# Mutating an antibody interface against a cupin domain-containing protein

The starting design was an antibody Fv that sat mainly on loops and strands of its target, a cupin domain-containing protein from Pseudomonadota. All structures and changes in binding described here were predicted by computation, not measured.

Target sequence: MDSEGMTVAVAKKDQARYVEGRRAFFKYRDLGVTDATHRRIRAQITEAETGMSKPTGWHVHKCEAQFVYMLNGWVDLEFADRKVRLSAGDSILIPGGTPHNETGTSDTFELLEISLPADMGTEPCAPPAGH

Starting design: VH: DVQLQESGPSLVKPSQTLSLTCSVTGDSMRNGIFSWIRKFPGNRLEYMGYVLNTGSTKYNPSLKSRISITRDTSKNQYYLDLNSVTTEDTATYYCANSGGAYWGQGTLVTVSA VL: DIVLTQSPATLSVTPGNSVSLSCRASQSVGSFVHWYQQKSHESPRLLIKYVWLRHSGIPSRFRGRGRGTRFRLSINSVETEDFGMYFCQQNNEFPYTFGGGTKLEIK

Backbone model:
């Protein structure tokens, strides 16, 4: 994969830039990657002070891939064939089109999210049988 | 590494059900989106619908009362049933998965009395 | 349904020259546009995902750009194997739809 006009982006934590995101009760810290890659890649920090109150519901993402790395706290995920808890230091790659459901979080958490492309779509789907 | 192959009849009479099979090799049915797309004479492509690895489906509204897409993960196959066909359903039918990364070779189905 | 309009319908080019194919959506589709090539008697071949992301094995002479309602596929230094039909496709809103195609042919 060639650079195709990408630039170096540096995001200093003491100069944090927060942006609007999918959940109003979370904070999203922009890392400058969307602009630097001309929307090929998004990288952002999701920060929570109160956690999620209910599961997100079963869905798929319209993307190539989504990658998540937990910085602190935990997130529970459910897939057709497994349940997974991600705690600090854990990561997951979720390919586009993979049904899943975020079922819980700690009250506080912080994670890095990366998506290809930067515009990641979401489409709800029915729960799998027995879920 | 994934390969798809359509199989089924090439000739179907009006009012009958068109039934096609897509055989998948090189991947598990547990992961991916499994689609049917058709190409009419004159190069018009129509996205018919899909089944997810969970069994969840979505159908083009123009077809929803006539279409069924199902899967059999033990055989690595998924299926198209299109009920009550007319001559306007004559097309080349493709199965495809992984967002269009893999396509079968296509099978021409003619609907004729 | 979202209508994708491709232009021109036919594009004649001498090998070695560069071309640009247009795809316009009847409403915004964000970045959810994909490009396929289809040669005679073959299945569609995925070229570009999500406007810009080349599929595995696709030469770098194929490039995509656009956002919203206007998208383009560029082919730098067209080679003889590039002649055929090109389709754009959107998956922003179901039912997913395809453009009517552009035929790329030798001049």
């Amino acid at each position: 994969m060639d650079s195709e006009g990408m630039t170096v982006a540096v995001a200093k934590k003491d100069q944090a830039r927060y942006v609007e995101g999918r959940r109003a009760f979370f904070k999203y810290r922009d890392l400058g990657v969307t602009d630097a890659t001309h929307r090929r890649i998004r990288a952002q920090i999701t920060e929570a002070e109160t956690g999620m109150s209910k599961p997100t519901g079963w869905h798929v993402h319209k993307c190539e891939a989504q990658f998540v790395y937990m910085l602190n706290g935990w997130v529970d995920l459910e897939f057709a064939d497994r349940k997974v808890r991600l705690s600090a230091g854990d990561s997951i790659l979720i390919p586009g089109g993979t049904p899943h459901n975020e079922t819980g979080t700690s009250d506080t958490f912080e994670l890095l999210e990366i998506s290809l492309p930067a515009d990641m779509g979401t489409e709800p789907c029915a729960p799998p049988a027995g879920h | 590494d994934v390969q798809l192959q359509e199989s089924g009849p090439s000739l179907v009479k009006p009012s009958q059900t068109l039934s096609l099979t897509c055989s998948v090799t090189g991947d598990s049915m547990r992961n991916g989106i499994f689609s049917w797309i058709r190409k009419f004479p004159g190069n018009r492509l129509e996205y018919m619908g899909y089944v997810l690895n969970t069994g969840s489906t979505k159908y083009n509204p123009s077809l929803k009362s006539r279409i069924s897409i199902t899967r059999d993960t033990s055989k690595n196959q998924y299926y198209l049933d299109l009920n009550s066909v007319t001559t306007e359903d004559t097309a080349t039918y493709y199965c495809a998965n992984s967002g269009g990364a893999y396509w079968g070779q296509g099978t021409l189905v003619t609907v004729s009395a | 349904d979202i209508v994708l309009t491709q232009s021109p319908a036919t594009l004649s080019v001498t090998p070695g020259n560069s071309v640009s194919l247009s795809c316009r959506a009847s409403q915004s589709v964000g970045s959810f546009v994909h490009w396929y090539q289809q040669k005679s008697h073959e299945s569609p071949r995925l070229l570009i995902k999500y406007v810009w992301l080349r599929h595995s094995g696709i030469p770098s002479r194929f490039r995509g750009r656009g956002r919203g309602t206007r998208f383009r596929l560029s082919i730098n230094s067209v080679e003889t194997e590039d002649f055929g039909m090109y389709f754009c496709q959107q998956n922003n809103e179901f039912p997913y739809t395809f453009g009517g195609g552009t035929k790329l042919e030798i001049k």

Residues are numbered sequentially along each chain, not by an antibody scheme. The light chain covered target K62, C63 and E64, together with P117 and D119, and reached out to target R39, R40 and the N-terminus. The heavy chain lay against target G97 and P99 and the stretch from E123 to P128.

## The CDR2 loops and their surroundings

The first design, light-chain R54Y+Y96L, ranked lower than the starting design. R54 had formed a salt bridge with target E4, and Y96 a hydrogen bond with target E123. Neither replacement could supply the same chemistry, but the complex was too uncertain to show which mattered. The starting sequence remained the working design.

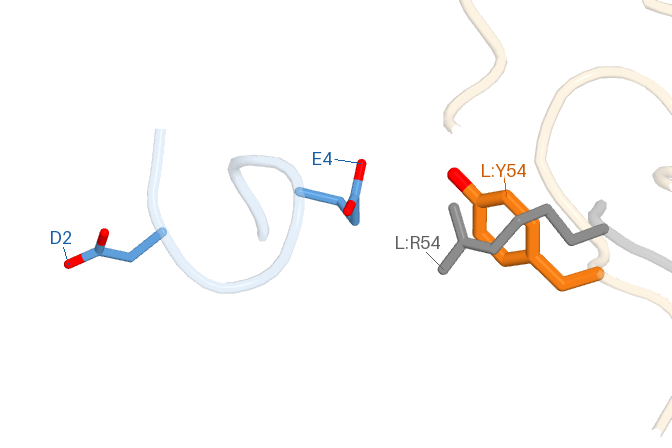
Light-chain R54Y near target D2 and E4, with the old side chain in gray, the new one in orange and target residues in blue. Here and below, any dashes link polar atoms that lie close in one sampled model; the description keeps to bonds found in a majority of the models.

Heavy-chain L52G + light-chain Y50N was predicted to diminish binding greatly. L52 had rested on target P99 and C125, while Y50 had covered target K62 to E64 and P117 and hydrogen-bonded to the C63 backbone. No reliable binding arrangement emerged, plausibly because the smaller residues removed packing surface from both chains.

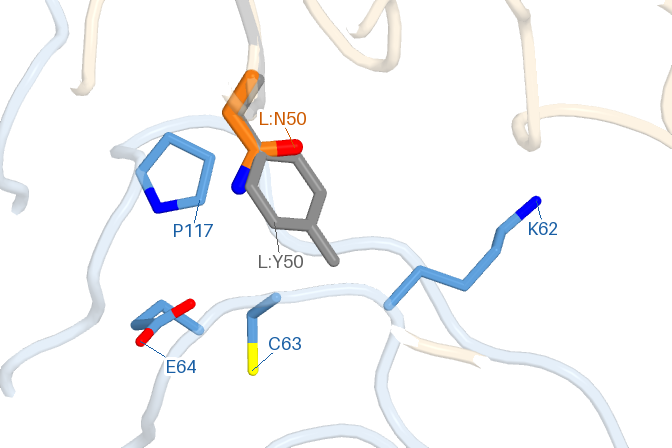
Light-chain Y50N laid onto the earlier pose, with target K62, C63, E64 and P117.

Light-chain R54S left predicted binding about the same and was not adopted. Serine gave up the salt bridge to target E4 and found no lasting partner. That bridge therefore seemed dispensable, suggesting that R54Y+Y96L had suffered from the added tyrosine or the change at position 96.

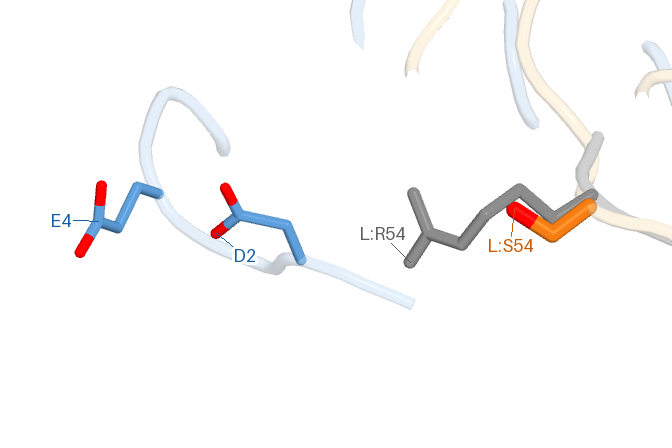
Light-chain R54S near target D2 and E4.

The framework mutation light-chain K49L ranked far lower. Lysine had formed a salt bridge with target E64, and with leucine the Fv could not be placed reliably. The target carboxylate probably needed a positive partner here, which a hydrocarbon side chain could not provide.

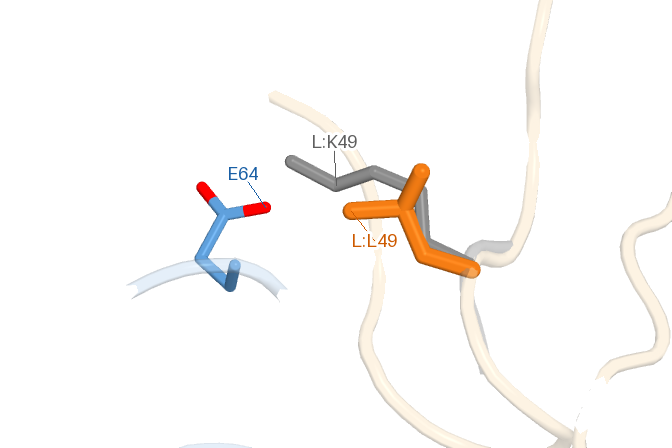
Light-chain K49L laid onto the earlier pose, beside target E64.

## The CDR1 loops

Light-chain S31Q+F32H was predicted to boost binding and became the working design. S31 had contacted only target D119, whereas the longer glutamine hydrogen-bonded to the backbones of target R39 and D119 and lay against P117. Histidine preserved phenylalanine's packing with target K62 and D119 while adding hydrogen bonds to their backbones and that of G121. Both residues seemed to suit a surface with accessible peptide groups, although their contributions could not be separated.

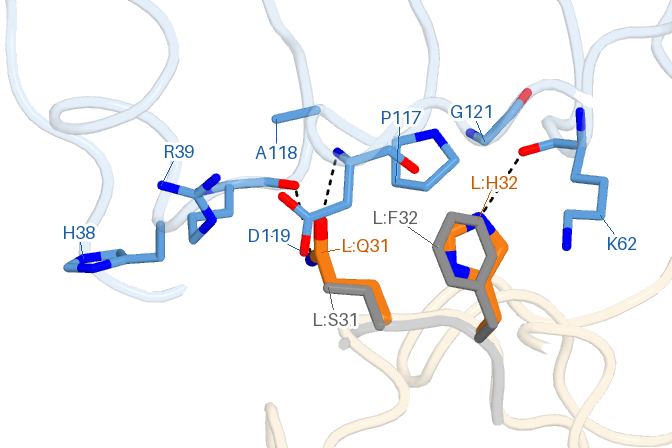
Light-chain S31Q+F32H among target R39, K62, P117, D119 and G121.

Heavy-chain N31D ranked far lower than this working design. Asparagine had only grazed target T98, and the aspartate variant gave no trustworthy complex. So slight a contact did not explain the result, but the similar size of the two residues pointed to the new charge or the lost amide donor.

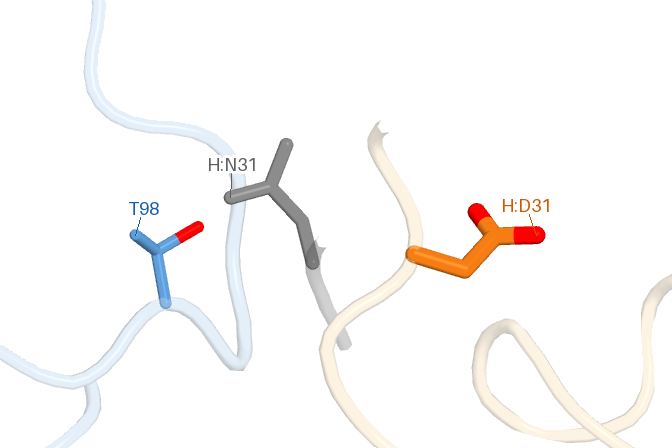
Heavy-chain N31D laid onto the earlier pose, beside target T98.

## Around target K62 and R40

With light-chain Y50F+L53P, the design ranked far lower. Y50 had hydrogen-bonded to the backbone of target C63, and L53 had leaned on target E64. Phenylalanine lacked the hydroxyl, and proline may have distorted the loop, but the variant's placement was too doubtful to distinguish these explanations.

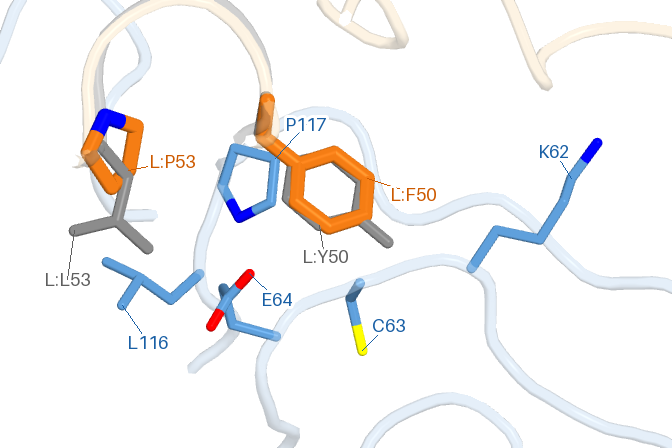
Light-chain Y50F+L53P with target K62, C63, E64, L116 and P117.

Heavy-chain F34W+G99F ranked higher and was carried forward. Where G99 in CDR-H3 had made no lasting contact, phenylalanine settled against target K62, whose long aliphatic stem can accommodate a ring. Heavy-chain G32 also gained a backbone-to-backbone hydrogen bond with target G97, while light-chain Q31 lost its packing with target P117. Neither residue at position 34 engaged the target consistently, though tryptophan may have helped by supporting nearby loops.

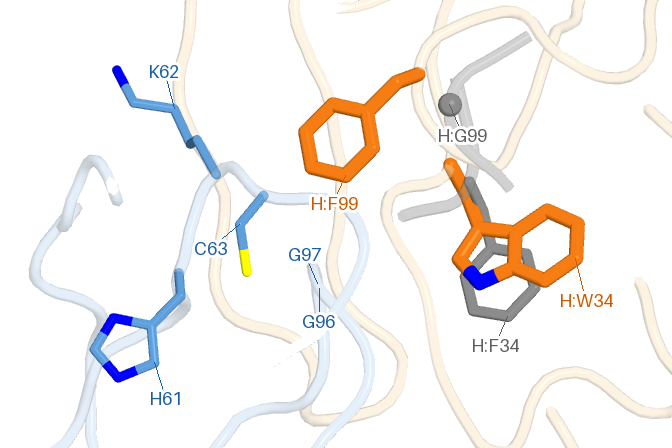
Heavy-chain F34W+G99F near target H61, K62, C63, G96 and G97.

Light-chain W52Q was predicted to boost binding and joined the working design. Tryptophan had lain against target R40 and L116; glutamine kept the R40 contact and hydrogen-bonded to the backbone of target H38. Light-chain Y50 gained hydrogen bonds to the backbones of target K62 and E64, and light-chain H32 bonded to target D119, although light-chain L53 left target E64. The slimmer, polar side chain may have let its neighbours settle more favorably.

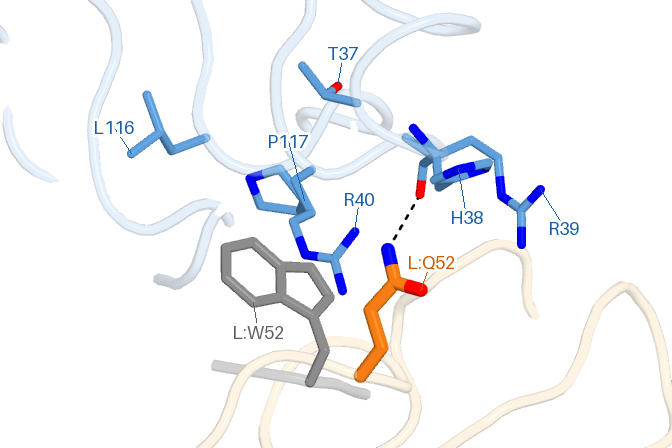
Light-chain W52Q with target H38, R39, R40 and L116.

## Around target T98 and E123

Heavy-chain N31Q + light-chain Y96E ranked lower. N31 had by now packed against target T98, whereas glutamine only brushed target P95, G97 and T98. Glutamate lost the tyrosine's hydrogen bond to target E123 and may have been repelled by that acid. Heavy-chain K58 also lost contact with E123, and light-chain Y50 and N92 lost bonds to target E64 and K62, respectively.

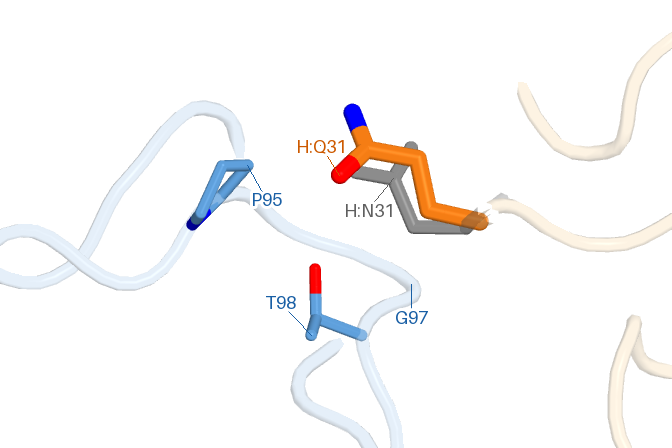
Heavy-chain N31Q beside target P95, G97 and T98.

Heavy-chain M29H+N31Q was predicted to diminish binding. Position 29 had no persistent target contact before or after, and glutamine again loosened the contact with target T98. Heavy-chain F99 reached target G97, but the hydrogen bonds from heavy-chain G32 to G97 and from light-chain Y50 to target K62 disappeared. Although N31Q was not isolated, these results and N31D suggested a preference for a short, neutral amide.

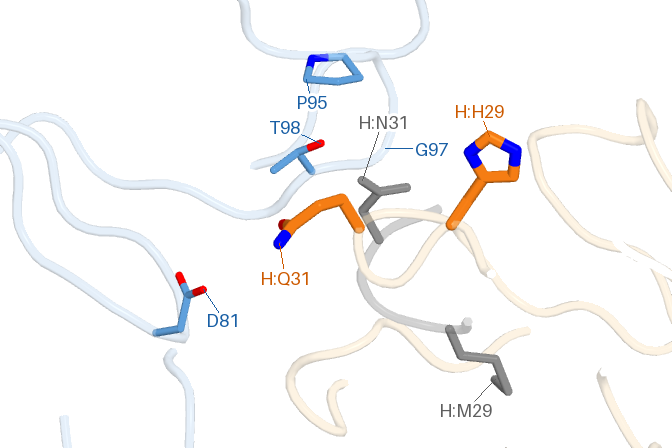
Heavy-chain M29H+N31Q near target D81, P95, G97 and T98.

Heavy-chain Y50K ranked far lower. This tyrosine had hydrogen-bonded to target E123, and the lysine variant yielded no dependable arrangement. A complementary charge was apparently no substitute for a rigid ring that could position a hydroxyl and perhaps brace the Fv itself.

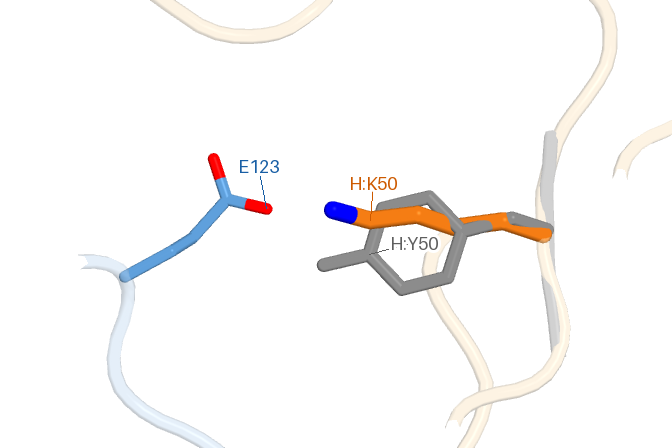
Heavy-chain Y50K laid onto the earlier pose, beside target E123.

## Target K62 to E64 and the C-terminal stretch

A large drop in predicted binding followed heavy-chain T54N + light-chain Y50M. Asparagine preserved threonine's contacts with target P99 and P128. Methionine, however, touched only target D119, abandoning the tyrosine's packing and backbone hydrogen bonds along target K62 to E64. Light-chain Q31 also lost hydrogen bonds, and light-chain R54 approached the like-charged target R40. The contacts made Y50M the likelier cause.

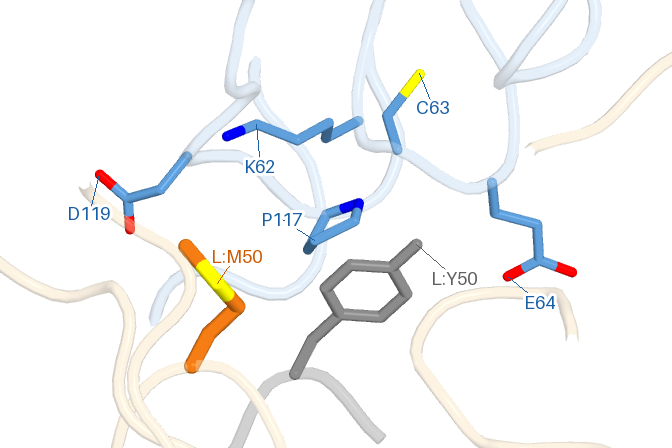
Light-chain Y50M with target K62, C63, E64, P117 and D119.

Light-chain Y50L+F94Y ranked lower. Leucine packed against target P117 and D119 but did not engage target K62 to E64, while position 94 only skimmed target E123 with either ring. Hydrophobic bulk seemed insufficient at light-chain position 50, although every replacement there had come with another mutation.

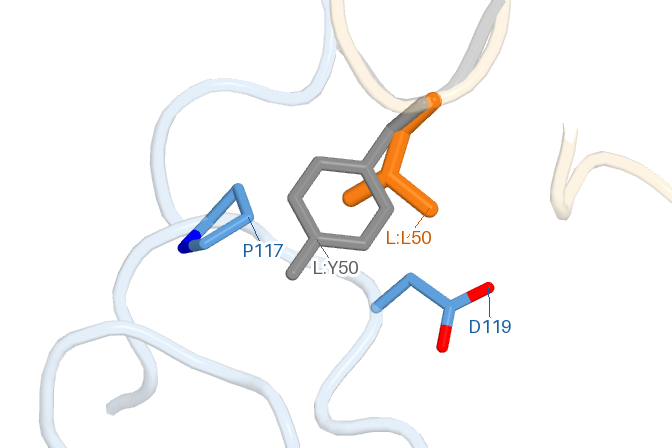
Light-chain Y50L near target P117 and D119, with the old binder laid onto the new pose.

Heavy-chain S56I+K58E was predicted to diminish binding sharply. S56 had hydrogen-bonded to the backbone of target A126, and K58 had rested against target E123. The variant could not be positioned with confidence. Loss of the serine hydroxyl, an acid placed next to E123, or both could have been responsible.

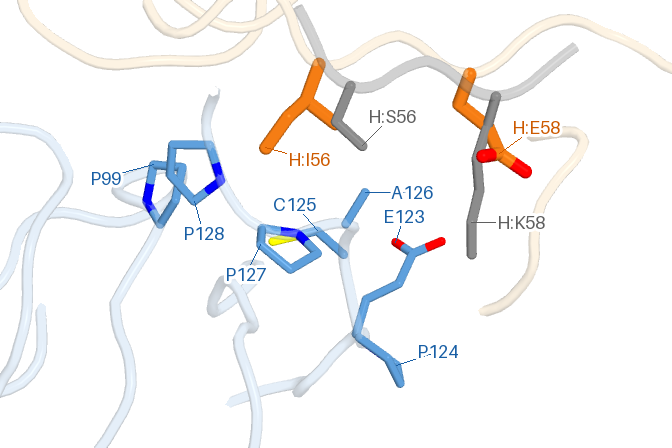
Heavy-chain S56I+K58E alongside target P99 and E123 to P128.

Light-chain N92K ranked about level with the working design and was not kept. Its hydrogen bond to target K62 came from the backbone and survived, which may explain the tolerance. A new salt bridge between light-chain R63 and target D2 may have offset hydrogen bonds lost by light-chain H32 and Y50.

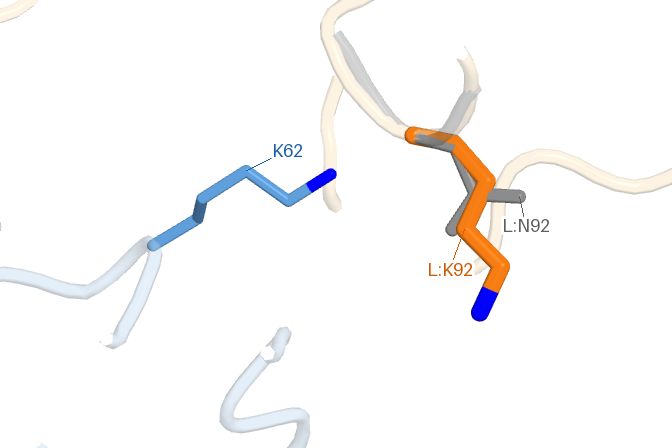
Light-chain N92K beside target K62.

## The whole interface

The best design combined heavy-chain F34W+G99F with light-chain S31Q+F32H+W52Q. It ranked far higher than the starting design, and its interface was predicted with moderate confidence.

Final design: VH: DVQLQESGPSLVKPSQTLSLTCSVTGDSMRNGIWSWIRKFPGNRLEYMGYVLNTGSTKYNPSLKSRISITRDTSKNQYYLDLNSVTTEDTATYYCANSFGAYWGQGTLVTVSA VL: DIVLTQSPATLSVTPGNSVSLSCRASQSVGQHVHWYQQKSHESPRLLIKYVQLRHSGIPSRFRGRGRGTRFRLSINSVETEDFGMYFCQQNNEFPYTFGGGTKLEIK

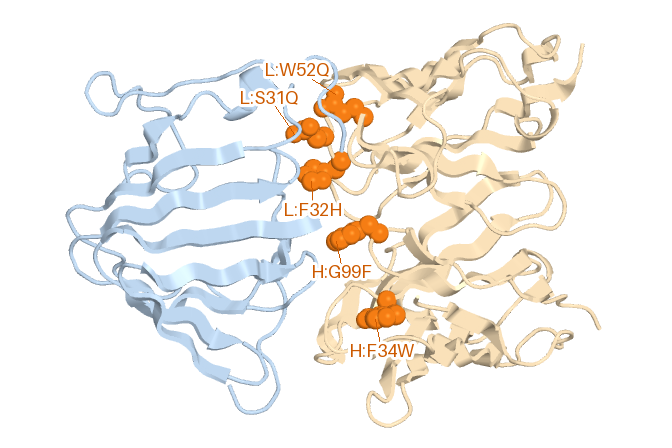
The final complex, with the target in pale blue, the binder in pale orange and side chains that differ from the start as orange spheres.

In the light chain, the predictions favored side chains that both packed against the target and hydrogen-bonded to its backbone: Y50 along target K62 to E64, Q31 and H32 together around target D119, and Q52 at target H38. They also favored the positive light-chain K49 opposite target E64, whereas light-chain positions 54 and 92 each tolerated a substitution.

In the heavy chain, they favored the short amide of N31 at target T98 and the aromatic pair W34 and F99, with F99 against target K62. Heavy-chain L52, S56 and K58 lined the target's C-terminal stretch, though none was tested alone. Target E123 appeared best served by tyrosines, heavy-chain Y50 and light-chain Y96.

The predictions argued against replacing Y50 in either chain, removing the charge at light-chain 49 or placing an acid at heavy-chain 31. On the less direct evidence of paired mutations, they also disfavored acids near target E123, glycine at heavy-chain 52 and proline at light-chain 53.